The target was the SIS domain of Xenopus laevis glucokinase regulatory protein: TATSLQKKGHLYILGWGTLGLVGIMDAVECVPTYQADWRDVRGFITGGYHSIENKEGDLSSLGPQFSISHEDFVKNVLPSVSETDTVLLIFTLDDDLNQIEKLVALVKEKTSNIQVICHATAGQYLPNSLKKTIPSIIGLTWPILFLEYEGAFIQKFQRELSTKWILDTVTSGAYTLRGK

The starting design was a 68-residue minibinder: DERARRLMRIIFNYYLREAYEHATSSRSRRAIDRIERAFRRALRRLDSKRMARQVRRIFLQLHFILLQ

The site was largely helical. The binder's first helix lay along a nonpolar surface that included target L21, M25, V28, I52 and F66, with salt bridges to target E56 and K156. Its third helix ran from target P32 across to L161, F157 and I154. All structures and outcomes described here were computed, and none was measured experimentally. Each mutant was built from, and compared with, the best design so far, called the incumbent.

## A4I

The substitution A4I enlarged a first-helix alanine that rested against target P32. The mutant was predicted to roughly match the incumbent. The isoleucine could not be placed reliably, leaving no structural explanation, and A4 stayed.

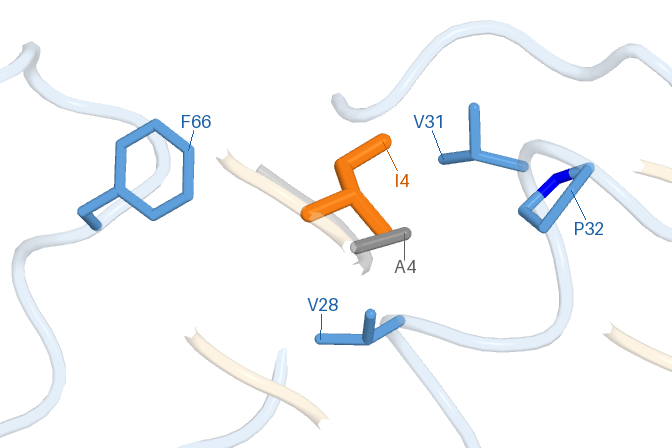
Binder A4I beside target V28, V31, P32 and F66, with the old side chain in gray, the new one in orange and target residues in blue. Dashes in these pictures mark polar contacts in a single prediction; the text counts only contacts that most of the models share.

## M8F

Binder M8, in the first helix, touched target M25, V28 and E29. In the model, M8F seemed to help binding slightly, and the mutant became the incumbent. The phenylalanine met the same residues, while in the binder's third helix R56 settled against target E29 and F59 against target M25. A stiff ring may have filled this mostly nonpolar patch more steadily than flexible methionine.

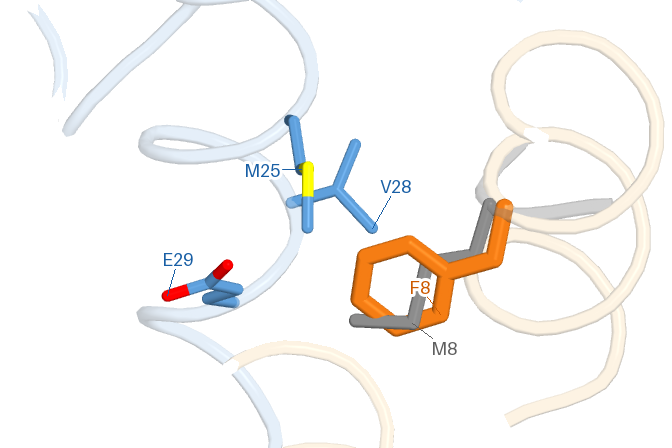
Binder M8F with target M25, V28 and E29.

## H63Y

In the binder's third helix, H63 leaned on target F157 and hydrogen-bonded to target E160. H63Y was predicted to be detrimental to binding, and H63 was kept. The tyrosine's placement was uncertain, so the cause is unresolved, although a longer side chain might have been unable to preserve the histidine's hydrogen bond.

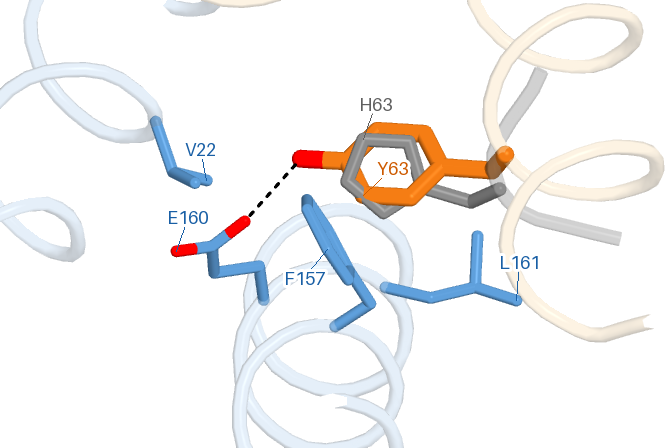
Binder H63Y among target V22, F157, E160 and L161.

## R3W

Near the start of the first helix, binder R3 contacted target Q65 and F66 and hydrogen-bonded to the Q65 backbone. The binder with R3W was computed to be about level with the incumbent and was not adopted. Tryptophan kept those interactions and also reached target V28, V31 and W38. Elsewhere, binder A4 gained target P32 and binder H22 gained target Y149, but binder L7 lost target Y49 and binder F64 lost target L161. The gains and losses may have cancelled.

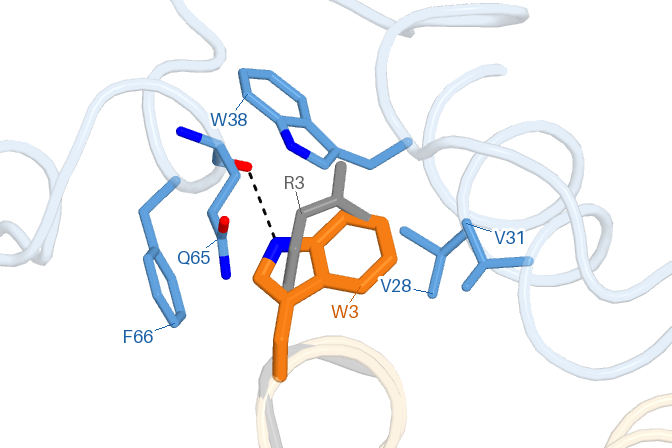
Binder R3W with target V28, V31, W38, Q65 and F66.

## F64W

Binder F64, in the third helix, touched target L161. F64W appeared neutral for predicted binding, so F64 remained. The larger ring still met only L161, which suggests that the extra bulk found little more to cover. New contacts from binder A4 to target P32, and from binder K49 to target P32 and T33, brought no evident benefit.

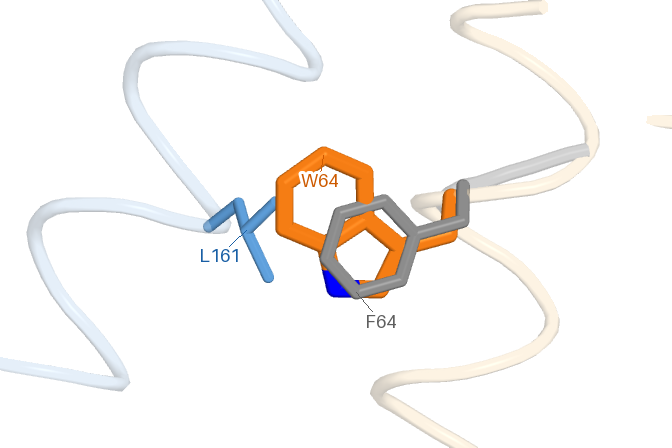
Binder F64W next to target L161.

## Y15F

Binder Y15 lay against target L21 and E160 from the first helix and hydrogen-bonded to the backbone of target T18. Y15F, which removes the hydroxyl, was predicted to benefit binding, and it joined M8F in the incumbent. The ring still touched all three residues, now without the hydrogen bond. Binder H22, K49 and H63 also picked up target F157, T33 and L161, respectively. Burying a hydroxyl costs it its interactions with water, and the original hydrogen bond may not have repaid that cost.

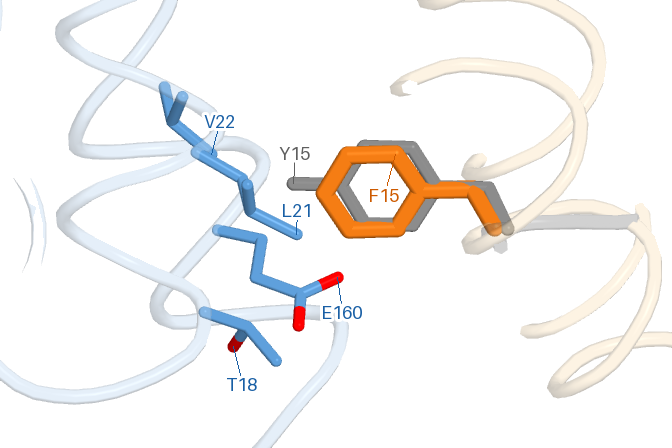
Binder Y15F among target T18, L21, V22 and E160.

## Y14H

The neighboring binder residue, Y14, covered target T18, L21 and I52. The Y14H mutant was expected to bind about as well as the incumbent and was not carried forward. The smaller ring held T18 and L21 but let go of I52. Binder R17 gained a hydrogen bond to the target E53 backbone, and binder R56 one to target T33. These may have offset the loss of I52 and of third-helix contacts with target L161 and I154.

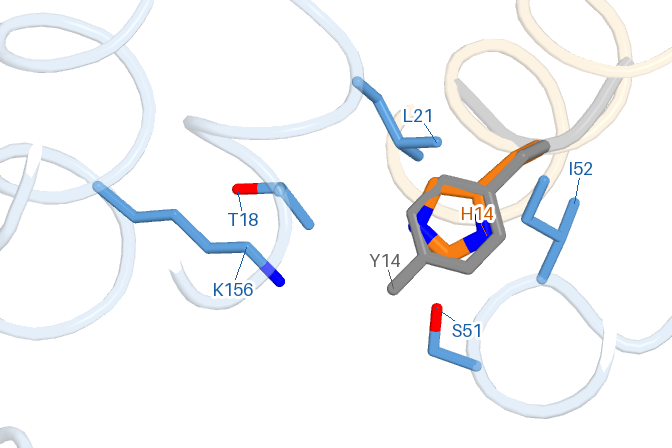
Binder Y14H with target T18, L21, S51, I52 and K156.

## K49R

Binder K49, early in the third helix, rested on target P32 and T33. K49R was predicted to be neutral for binding, and lysine stayed. Arginine preserved the positive charge and the P32 contact and hydrogen-bonded to the T33 backbone. Any gain may have been balanced by binder F15 parting from target E160 and binder H22 from target F157.

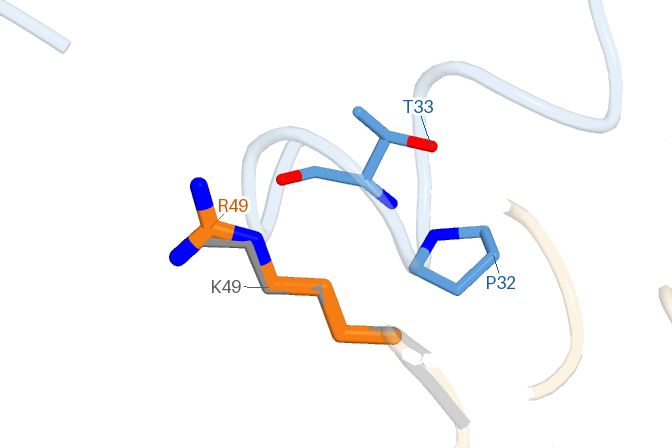
Binder K49R beside target P32 and T33.

## H22W

At the far end of the first helix, binder H22 touched target F153 and F157. The binder with H22W underperformed the incumbent in the prediction and was set aside. Tryptophan met the same two rings, and binder L60 gained target W165, so the contacts did not explain the decline. A small, polar ring may simply suit this end of the interface better.

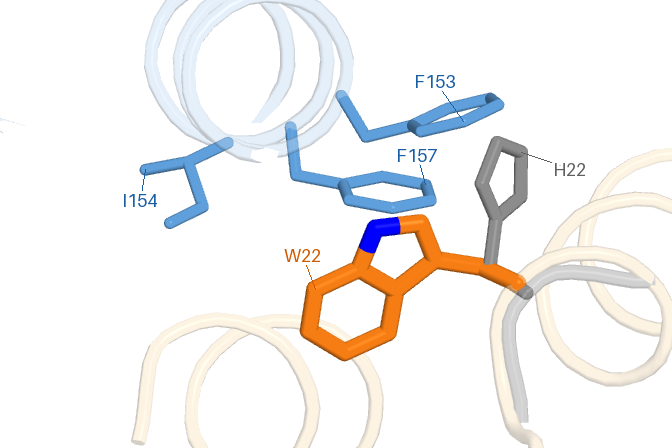
Binder H22W with target F153, I154 and F157.

## F8S

The incumbent's F8 sat against target M25, V28 and E29. F8S seemed to hurt modelled binding and was dropped. Serine only grazed V28, and its short, polar side chain probably left the nonpolar patch uncovered. Binder A4 gained target V28, while binder R3 reached target W38 but also came near the like charge of target R42.

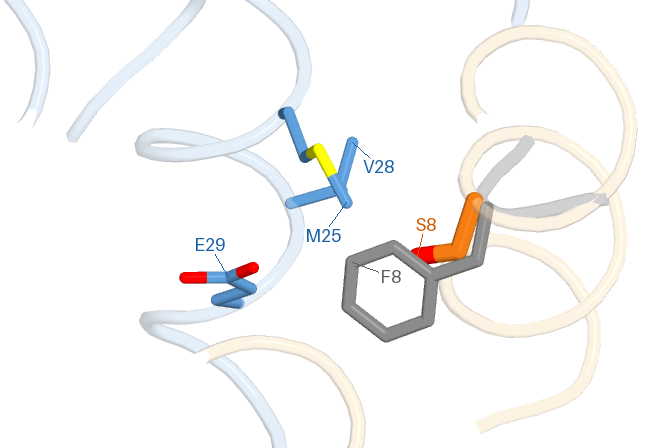
Binder F8S facing target M25, V28 and E29.

## F8L

F8L exchanged the same ring, lying on target M25, V28 and E29, for a branched aliphatic side chain. The substitution was predicted to leave binding about unchanged, so F8 was retained. Leucine reached all three residues, suggesting that nonpolar bulk could serve here without aromaticity. Elsewhere, binder R3, F12 and R56 gained target W38, M25 and T33, respectively, while binder H22 lost target F157.

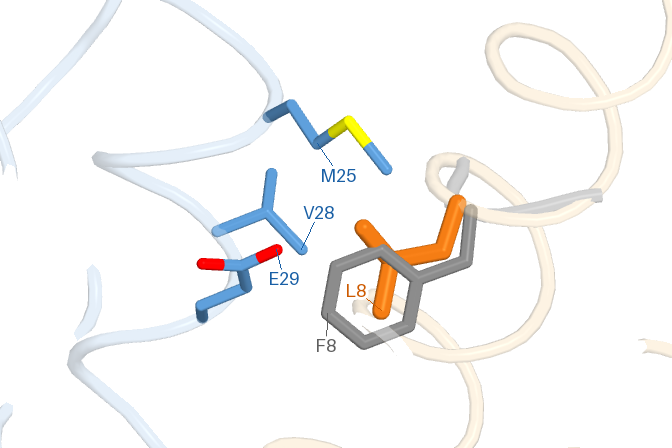
Binder F8L beside target M25, V28 and E29.

## F8M

F8M restored the starting methionine in place of the ring on target M25, V28 and E29, this time with Y15F present. The mutant was predicted to bind less well than the incumbent, which kept F8. Methionine touched the same residues, so its contacts alone did not explain the difference. Despite some new contacts elsewhere, binder R9 lost its salt bridge to target E56 and binder I10 lost target L59. Taken together, the position 8 variants suggested a need for a sizeable hydrophobic side chain less flexible than methionine.

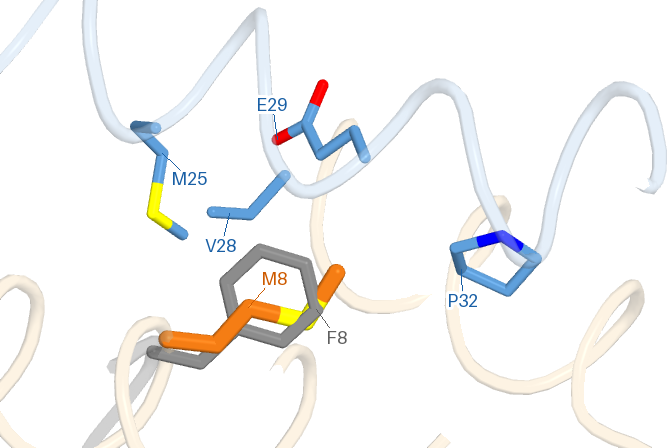
Binder F8M with target M25, V28, E29 and P32.

## Y14W

Binder Y14 still lay over target T18, L21 and I52. Y14W looked binding-neutral in the model and was not taken up. Tryptophan covered the same residues. Binder E18 gained contact with target K156 and F157, and binder R56 hydrogen-bonded to target T33, while binder H22 lost target F157. With histidine also tolerated, ring size seemed to matter little at this position.

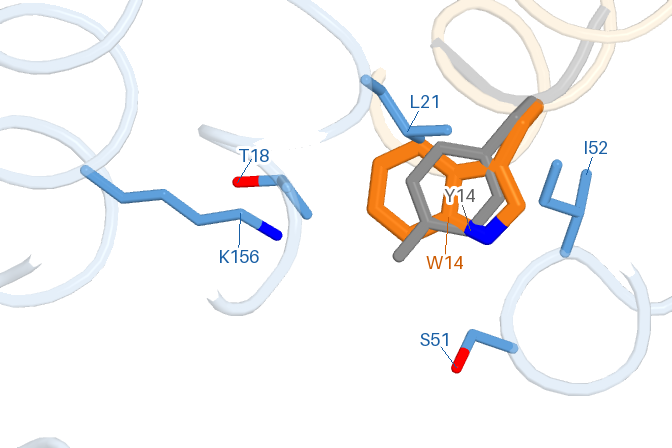
Binder Y14W among target T18, L21, S51, I52 and K156.

## F59W

From the middle of the third helix, binder F59 touched target M25 and K164. F59W was predicted to be beneficial for binding, and the mutant became the incumbent. Tryptophan kept both contacts and added target V22, E160 and L161, although binder H63 gave up L161. The broader indole probably bridged the target helices bearing M25 and L161 more fully, covering hydrophobic side chains and the aliphatic stems of E160 and K164.

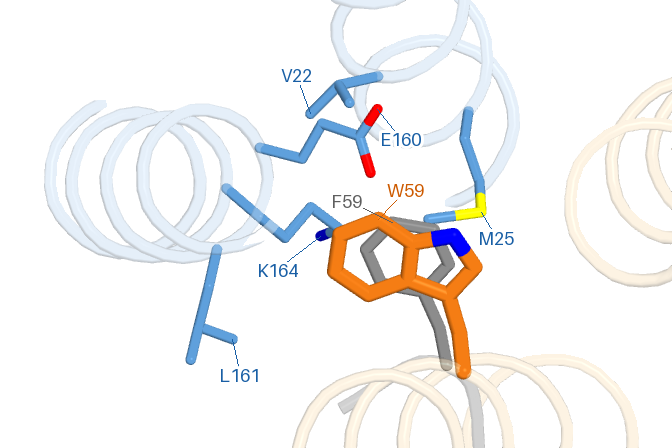
Binder F59W with target V22, M25, E160, L161 and K164.

## The resulting design

The best design overall carried M8F/Y15F/F59W: DERARRLFRIIFNYFLREAYEHATSSRSRRAIDRIERAFRRALRRLDSKRMARQVRRIWLQLHFILLQ

It was predicted to bind far better than the starting design, with moderate confidence in the modelled interface.

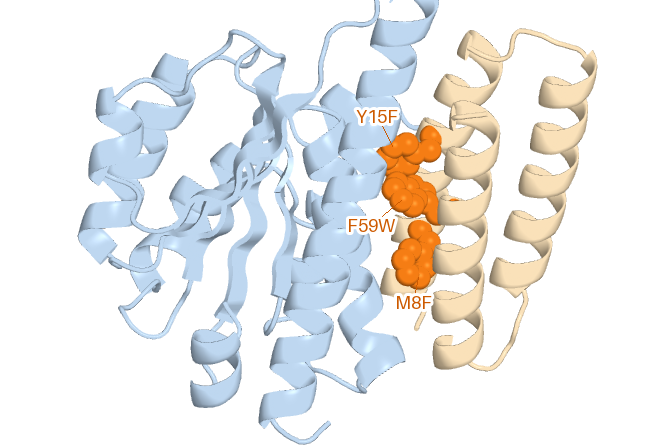
The whole final complex, with the target in pale blue, the binder in pale orange and the side chains changed by M8F/Y15F/F59W as orange spheres.

## What the target wants

The predictions favored a hydrophobic center over target L21, V22, M25 and V28, supplied by binder L7, F8, I11, F15 and W59. They preferred phenylalanine or leucine at binder position 8, phenylalanine over tyrosine at 15, and tryptophan over phenylalanine at 59. Around that center, binder I10 met target I52 and L59, and binder L66 and L67 covered target F157. Salt bridges joined binder R6 and R9 to target E56, and binder E18 to target K156. These surrounding binder residues, like L7 and I11, were never varied, so their importance is inferred from contacts alone.

The predictions argued against serine or methionine at binder position 8. Beside target F157 they favored keeping both binder histidines, since H22W and H63Y each fared worse. The substitutions tried at binder positions 3, 4, 14, 49 and 64 made little difference. Added bulk was therefore no general remedy, and was favored where it covered the nonpolar surface around target M25.